# Varying a minibinder against a MerR family regulator

The target was a MerR family transcriptional regulator from Bacillota.

Target sequence: MVKVGEFSRKSGLSIDTVRYYEKLGLLKPDRSRSRVKNYSEADLEQVKIIIALKKFNLSLQDIQKMFELDRRYDDKNITEAEKFDVITELKFILDKAYAEVLTTENQIKITKAKLEKSINKVNKSLENGGKLI

Starting binder: SRELTVEDLLEAADNGDLDAVREYRDQFKANPDKYKAALREYGEEHGISQEIVDTVIAAIILGGILLYFIVTFYFQASASSSDDDDN

This is the structural model for those sequences.
Amino acid sequence: MVKVGEFSRKSGLSIDTVRYYEKLGLLKPDRSRSRVKNYSEADLEQVKIIIALKKFNLSLQDIQKMFELDRRYDDKNITEAEKFDVITELKFILDKAYAEVLTTENQIKITKAKLEKSINKVNKSLENGGKLI
Amino acid sequence: SRELTVEDLLEAADNGDLDAVREYRDQFKANPDKYKAALREYGEEHGISQEIVDTVIAAIILGGILLYFIVTFYFQASASSSDDDDN
């Protein structure tokens, strides 16, 4: 168990980011024996997962939803109807992330085309204005 | 009750079989040291960094849907690059 300063160093998150994740319910530090918040190795494990999921272009709201979906799917009493609901909600998150990736891909294609044109113009300028007298 | 392997986890993730992923997690939780060792050995054999292996282990502890994502996008992607190079 460590306090917020050491947790920030170990997780690589700023203290402000740690507090923001707590506000969202993504971290649940222990206060049962102290007024000061204490963070566990389980909290570090959870931050590892949050950081990994953010790399897939998932919002913190979608990450919160994924943790909720996991809790619902892990329930031993889950019905087949609830399993279908969980998978449907997961599909919605995936479809949204995919649409955002397609938007980013299009922006990259446009930027690539503009850079190719600029590089070509610069190359022609070097050939024409190069050290030829 | 068949004892599941790392390859069984990878196949479950490739098929989107969340129930098979949950079964692997349950076996892992029943014998963590054995399953951690198998994952680390698999990572060394396939050139997968220990950081990725540790993230998979964290996902197993936390949730099956999370494990599905981490395996699909981090673990399998790293492993497949070593076998599919075309010269």

All structures and binding effects described here are computed predictions, not laboratory measurements.

## 1. L18R/D54L/A59T

L18R/D54L/A59T scored below the starting design, which remained the parent. Binder Leu18 had rested against target Tyr73, while binder Asp54 and Ala59 only grazed the target. Arginine put a charge at a hydrophobic contact, but the variant could not be placed reliably, leaving the cause uncertain.

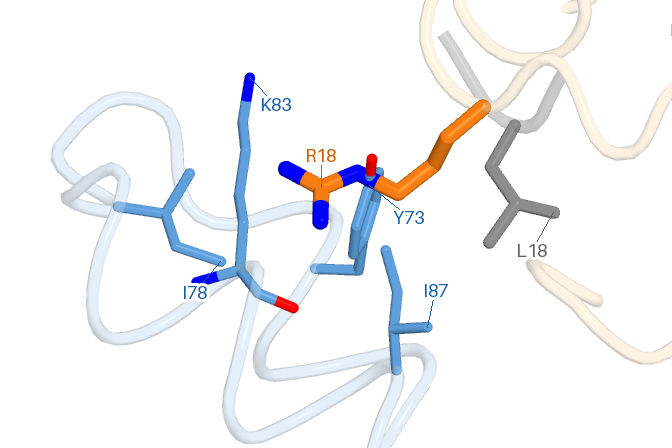
L18R overlaid on the parent's pose near target Tyr73 and Lys83, with the old side chain gray, the new one orange and target residues blue. In every panel, a dashed line is a polar contact in that particular model; the text follows the consensus of the predictions, so the two can differ.

## 2. A59I/I65L/L66M/Y74F

This combination was expected to reduce affinity. In the parent, binder Ile65 and Leu66 lay against hydrophobic target residues and hydrogen-bonded to target Asp70 through their backbones. Binder Tyr74 bonded to the backbone of target Ala52, which phenylalanine's side chain cannot do. Without a trustworthy pose, no single substitution could be blamed.

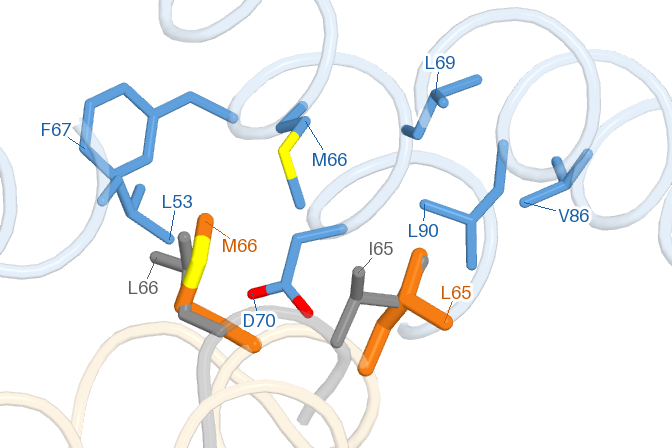
L66M and I65L near target Met66, Phe67, Asp70 and Leu90.

## 3. L66Y/F73L

L66Y/F73L was predicted to destabilize the complex. Binder Leu66 had nestled among target Ile49, Met66, Phe67 and Asp70, and binder Phe73 had touched target Phe56. Tyrosine may have suited leucine's niche poorly, though the pose was too uncertain to tell.

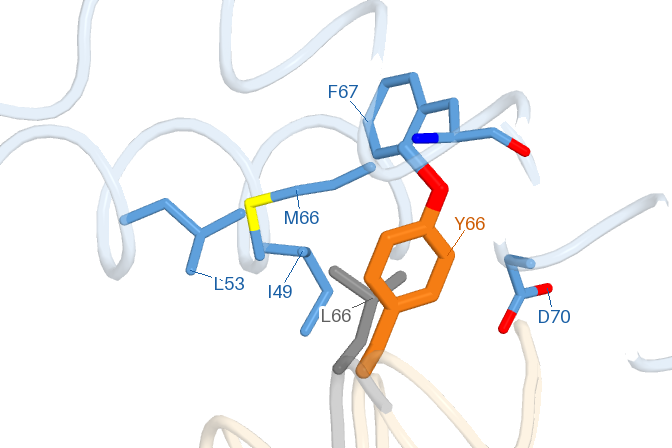
L66Y near target Ile49, Met66, Phe67 and Asp70.

## 4. L62R/S80K

L62R/S80K was expected to enhance affinity and became the parent. Binder Leu62 had touched target Gln46 and Ile49; arginine lay along Ala42, Glu45 and Ile49, where its charge may have suited the acidic neighbor. The pose shifted, adding a backbone hydrogen bond from binder Ile65 to target Asp74 but breaking binder Asp19's salt bridge to target Lys83. Binder position 80 made no lasting contact, so Arg62 was the likelier contributor, though it was not tested alone.

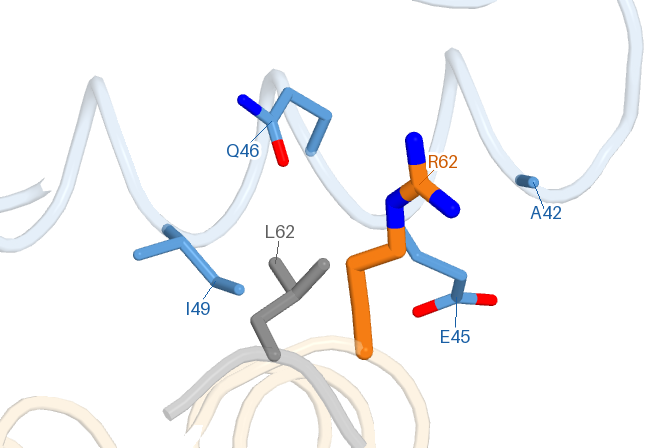
L62R beside target Ala42, Glu45, Gln46 and Ile49.

## 5. F73L

F73L scored above the parent and was carried forward. Neither side chain held a steady target contact in this pose, although binder Ile61 gained one with target Glu45. The contacts offered no clear explanation, but the result cast suspicion on L66Y in variant 3.

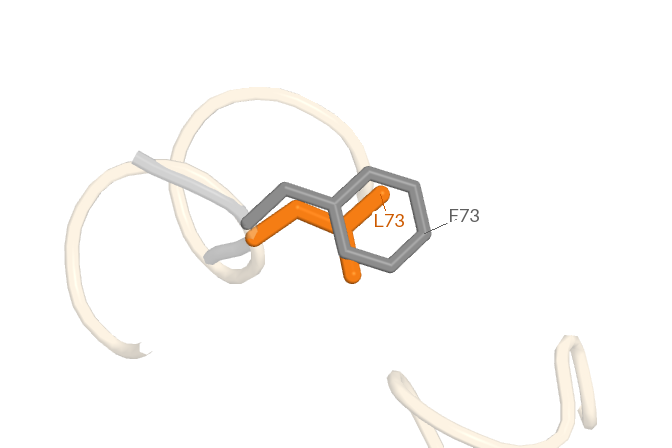
F73L, with no target residue close enough to be drawn.

## 6. G64Q

G64Q was predicted to destabilize the complex severely. Glutamine kept binder Gly64's backbone hydrogen bond to target Asp70 and added contact with target Tyr73. However, the pose moved, and binder Glu51 lost its salt bridge to target Lys55 as other contacts rearranged. Glycine's small size and backbone freedom may matter here, at the start of the binder's fifth helix.

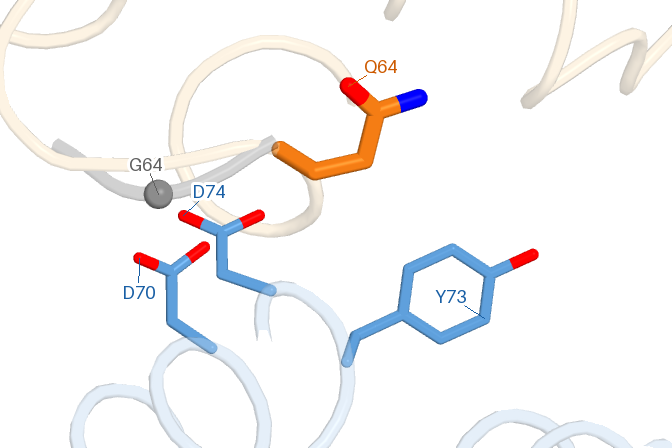
G64Q near target Asp70, Tyr73 and Asp74.

## 7. T72S

Affinity was expected to fall with T72S. Neither residue engaged the target steadily, yet binder Ile61 and Arg62 lost their respective contacts with target Glu45 and Ile49. Any effect of removing the methyl group was probably indirect.

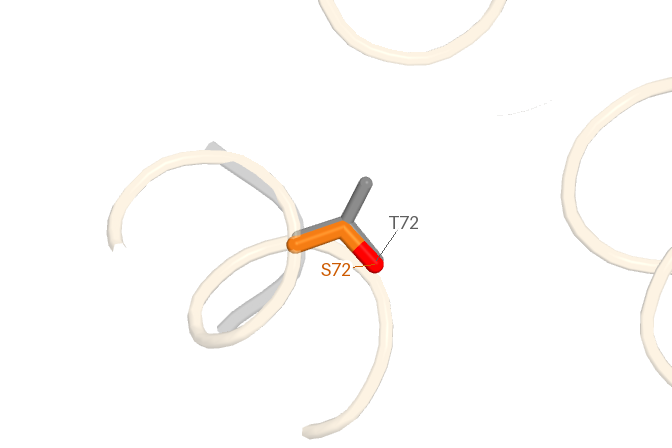
T72S, with no target residue within drawing range.

## 8. A58L/I61R/G64H/I70E

A58L/I61R/G64H/I70E scored below the parent. Binder Leu58 kept alanine's partners, and Arg61 formed a salt bridge with target Glu45. Binder His64, however, lacked glycine's backbone bond to target Asp70. Binder Glu70 gave up isoleucine's contact with target Phe56 and brought a charge near target Leu90 and Leu94. Those costs plausibly outweighed the new bridge.

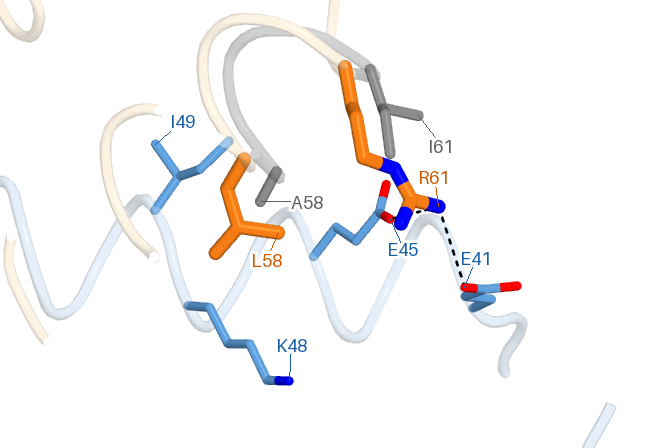
A58L and I61R near target Glu45, Lys48 and Ile49.

## 9. I60A/I61H

I60A/I61H left predicted affinity about unchanged, and the parent stayed. Binder His61 added a hydrogen bond to isoleucine's contact with target Glu45, while position 60 remained off the interface. The shifted pose restored binder Asp19's bridge to target Lys83 but lost binder Ile65's bond to target Asp74, so gains and losses may have cancelled.

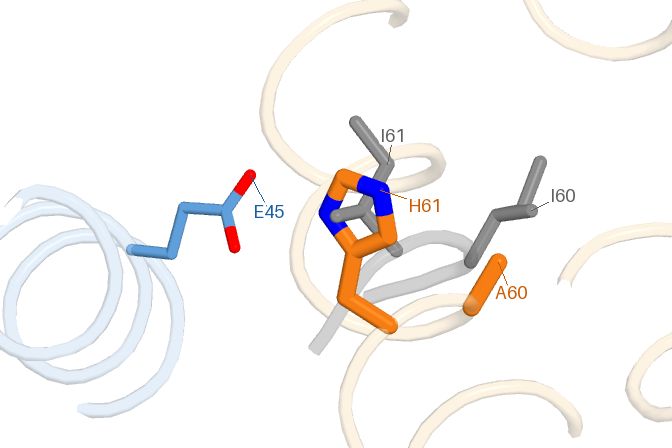
I61H and I60A, with target Glu45.

## 10. T55V/I61H/F69V/Y74T

This set was predicted to stabilize the complex and became the parent. Binder Val55 settled against target Ala52, which threonine had only brushed, and binder Val69 met target Met66 and Leu90, where phenylalanine had held no steady contact. Binder His61 again bonded to target Glu45, and Thr74 kept tyrosine's contact with target Phe56.

The pose also shifted, pairing binder Arg25 with target Asp74. Since I61H had been part of a neutral variant, the valines' fit against nonpolar surfaces was a plausible, unisolated explanation.

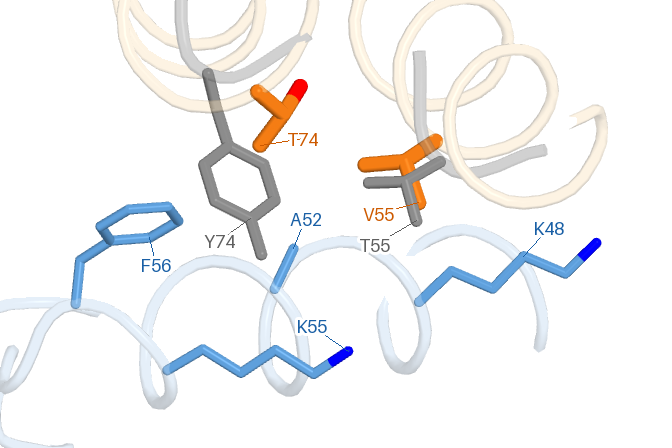
T55V and Y74T near target Ala52, Lys55 and Phe56.

## 11. R22I/I60A/I65L

R22I/I60A/I65L scored above the parent and replaced it. Binder Arg22 had bonded to the backbone of target Tyr73 but sat near the like charge of target Lys83; isoleucine removed that charge and leaned on Tyr73. Binder Leu65 exchanged target Tyr73 for Leu69 while retaining Val86, Leu90 and the bond to Asp70. Binder Ala60 made no steady contact, and Glu51 regained its bridge to target Lys55. Reduced repulsion and a better hydrophobic fit may both have helped.

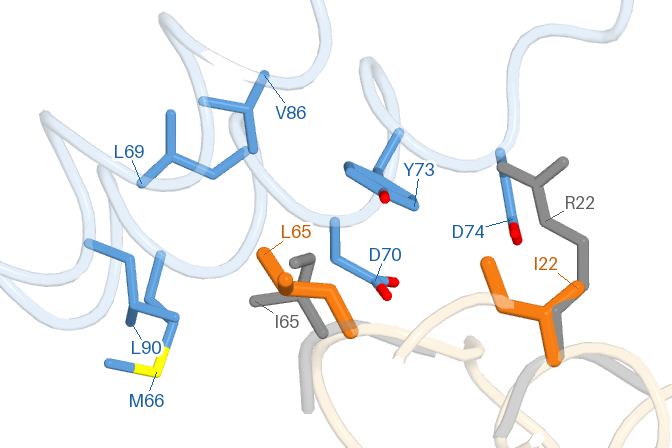
I65L and R22I near target Leu69, Asp70, Tyr73 and Leu90.

## 12. D19E

D19E made little difference to predicted affinity and was not kept. The longer binder side chain preserved the salt bridge to target Lys83 and added a hydrogen bond to target Tyr73. Either acid apparently served.

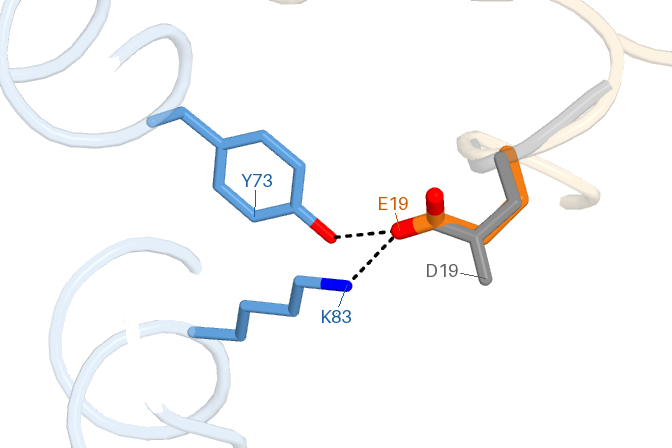
D19E beside target Tyr73 and Lys83.

## 13. R25K/R62M/L66Y

A drop in affinity was expected for R25K/R62M/L66Y. Binder Lys25 kept the bridge to target Asp74, but Met62 lost the hydrogen bond arginine now made to target Gln46. Binder Tyr66 reached target Ile49 and bonded to the backbone of Phe67, yet lacked leucine's backbone bond to Asp70. Binder Leu65 also slipped off target Val86. The new contacts seemingly did not repay these losses.

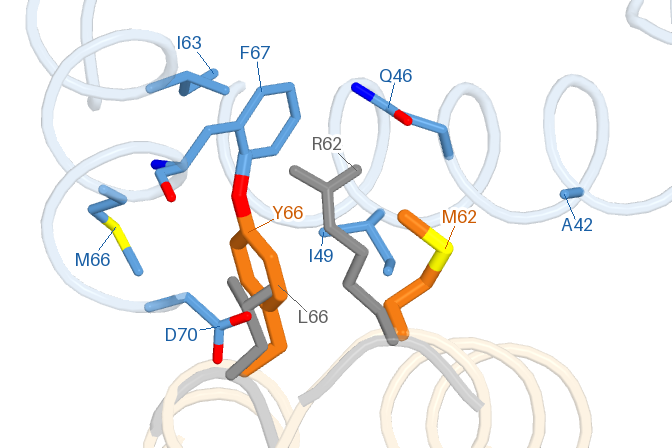
L66Y and R62M near target Gln46, Ile49, Phe67 and Asp70.

## 14. R62L/L73F

R62L/L73F, which restored the starting residues at both positions, scored below the parent. Binder Leu62 lost arginine's bond to target Gln46 and contact with Phe67. Binder Phe73 touched target Leu53 and Leu58 as well as Phe56, but this broader contact did not rescue the variant. The result agreed with variants 4 and 5.

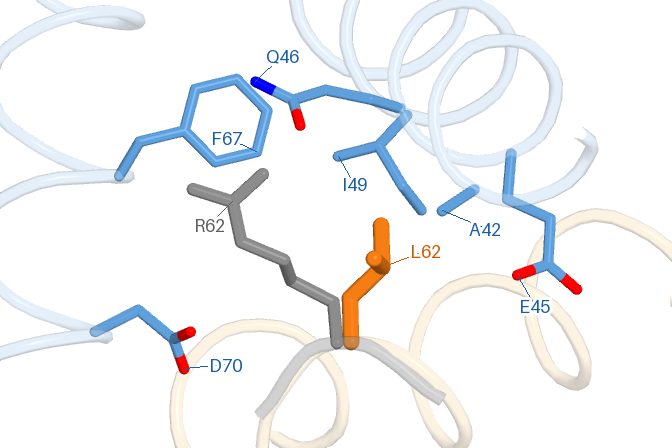
R62L near target Glu45, Gln46 and Phe67.

## 15. I22K/L65A/I70A

I22K/L65A/I70A was expected to reduce affinity sharply. Binder Ala65 kept its backbone bond to target Asp70 but no longer reached Leu69, Val86 or Leu90, and binder Ala70 lost target Leu53. Binder Lys22 touched target Tyr73 and Asp74 while returning a positive charge to that position. The lost hydrophobic contact was probably the main cost.

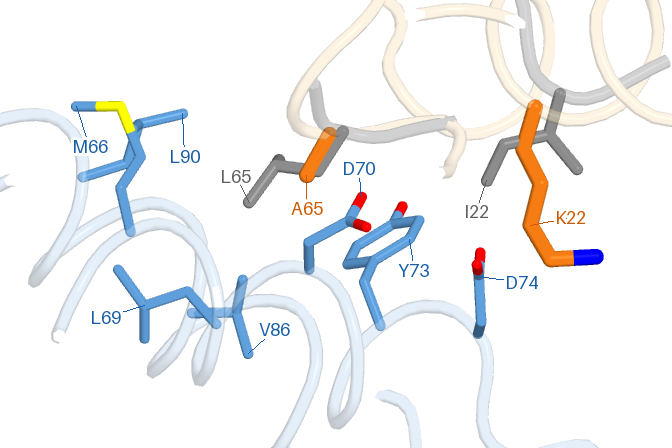
L65A and I22K near target Leu69, Tyr73, Val86 and Leu90.

## 16. I57M/A58S/L66Y

These substitutions were predicted to destabilize the complex. Binder Met57 lost a marginal contact with target Glu45, and the more polar Ser58 lost alanine's contact with target Ile49. As in variant 13, binder Tyr66 lacked the backbone bond to target Asp70 and binder Leu65 left target Val86, suggesting that the ring disturbed this part of the interface.

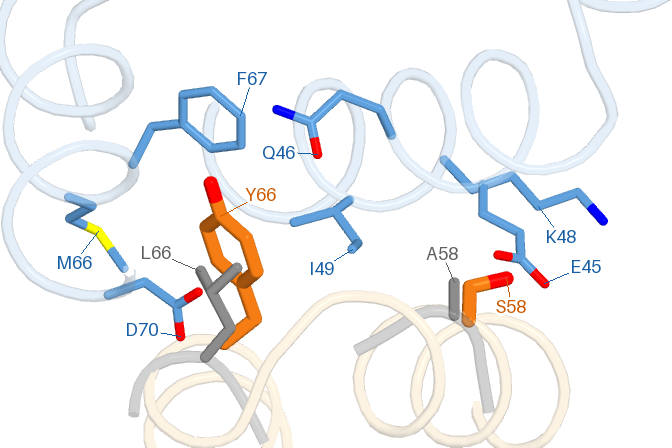
L66Y and A58S near target Glu45, Ile49, Phe67 and Asp70.

## 17. A58W/G63H/L66W/T74L

A58W/G63H/L66W/T74L scored far below the parent. Binder Trp58 kept target Ile49 but lost Glu45. Binder His63 and Trp66 both hydrogen-bonded to target Asp70, though leucine's backbone bond was gone, and binder Leu74 stayed against target Phe56. Binder Asp19's salt bridge and His61's hydrogen bond also disappeared. The added bulk may have unsettled the fit.

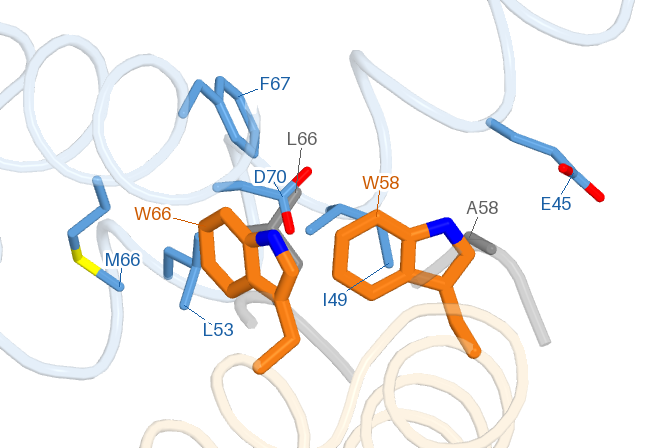
L66W and A58W near target Glu45, Ile49, Met66 and Asp70.

## The overall best design

Variant 11 was the best, with a confidently modelled interface and predicted affinity far above the start. It carried R22I/T55V/I60A/I61H/L62R/I65L/F69V/F73L/Y74T/S80K.

Final binder: SRELTVEDLLEAADNGDLDAVIEYRDQFKANPDKYKAALREYGEEHGISQEIVDVVIAAAHRGGLLLYVIVTLTFQASAKSSDDDDN

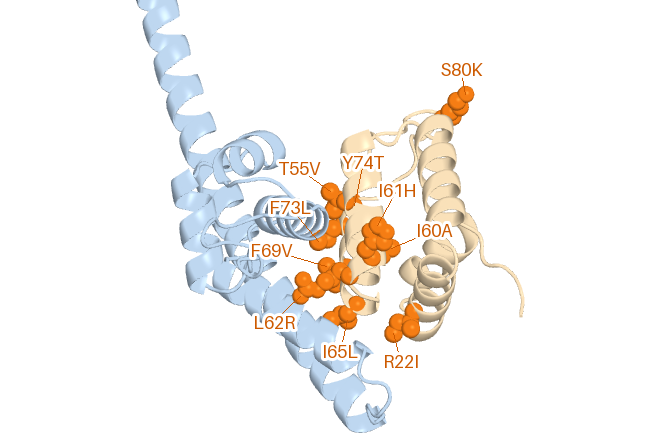
The final complex, with the target pale blue, the binder pale orange and side chains that differ from the start as orange spheres.

## What this target wants from a binder

The predictions favored a binder whose Gly64, Leu65 and Leu66 offered backbone hydrogen bonds to target Asp70. The start of a helix suits this role, since its free amide groups can bind a carboxylate. Nearby, aliphatic binder residues at 65, 66, 69, 70 and 73 covered target Leu53, Phe56, Met66, Phe67, Leu69, Val86 and Leu90. Small binder residues, Val55 and Ala58, met target Ala52 and Ile49, while Leu18 and Ile22 lay against target Tyr73.

Around this core, the models favored complementary polar groups: an acid at binder 19 for target Lys83, a base at 25 for Asp74, Glu51 for Lys55, His61 for Glu45 and Arg62 for Gln46. Most were not tested singly.

The predictions argued against replacing binder Gly64, putting aromatic rings at 66, restoring Phe73, trimming Thr72 to serine, or shrinking 65 and 70 together to alanine. Extra contacts from larger side chains generally did not pay when the backbone bonds to target Asp70 were lost.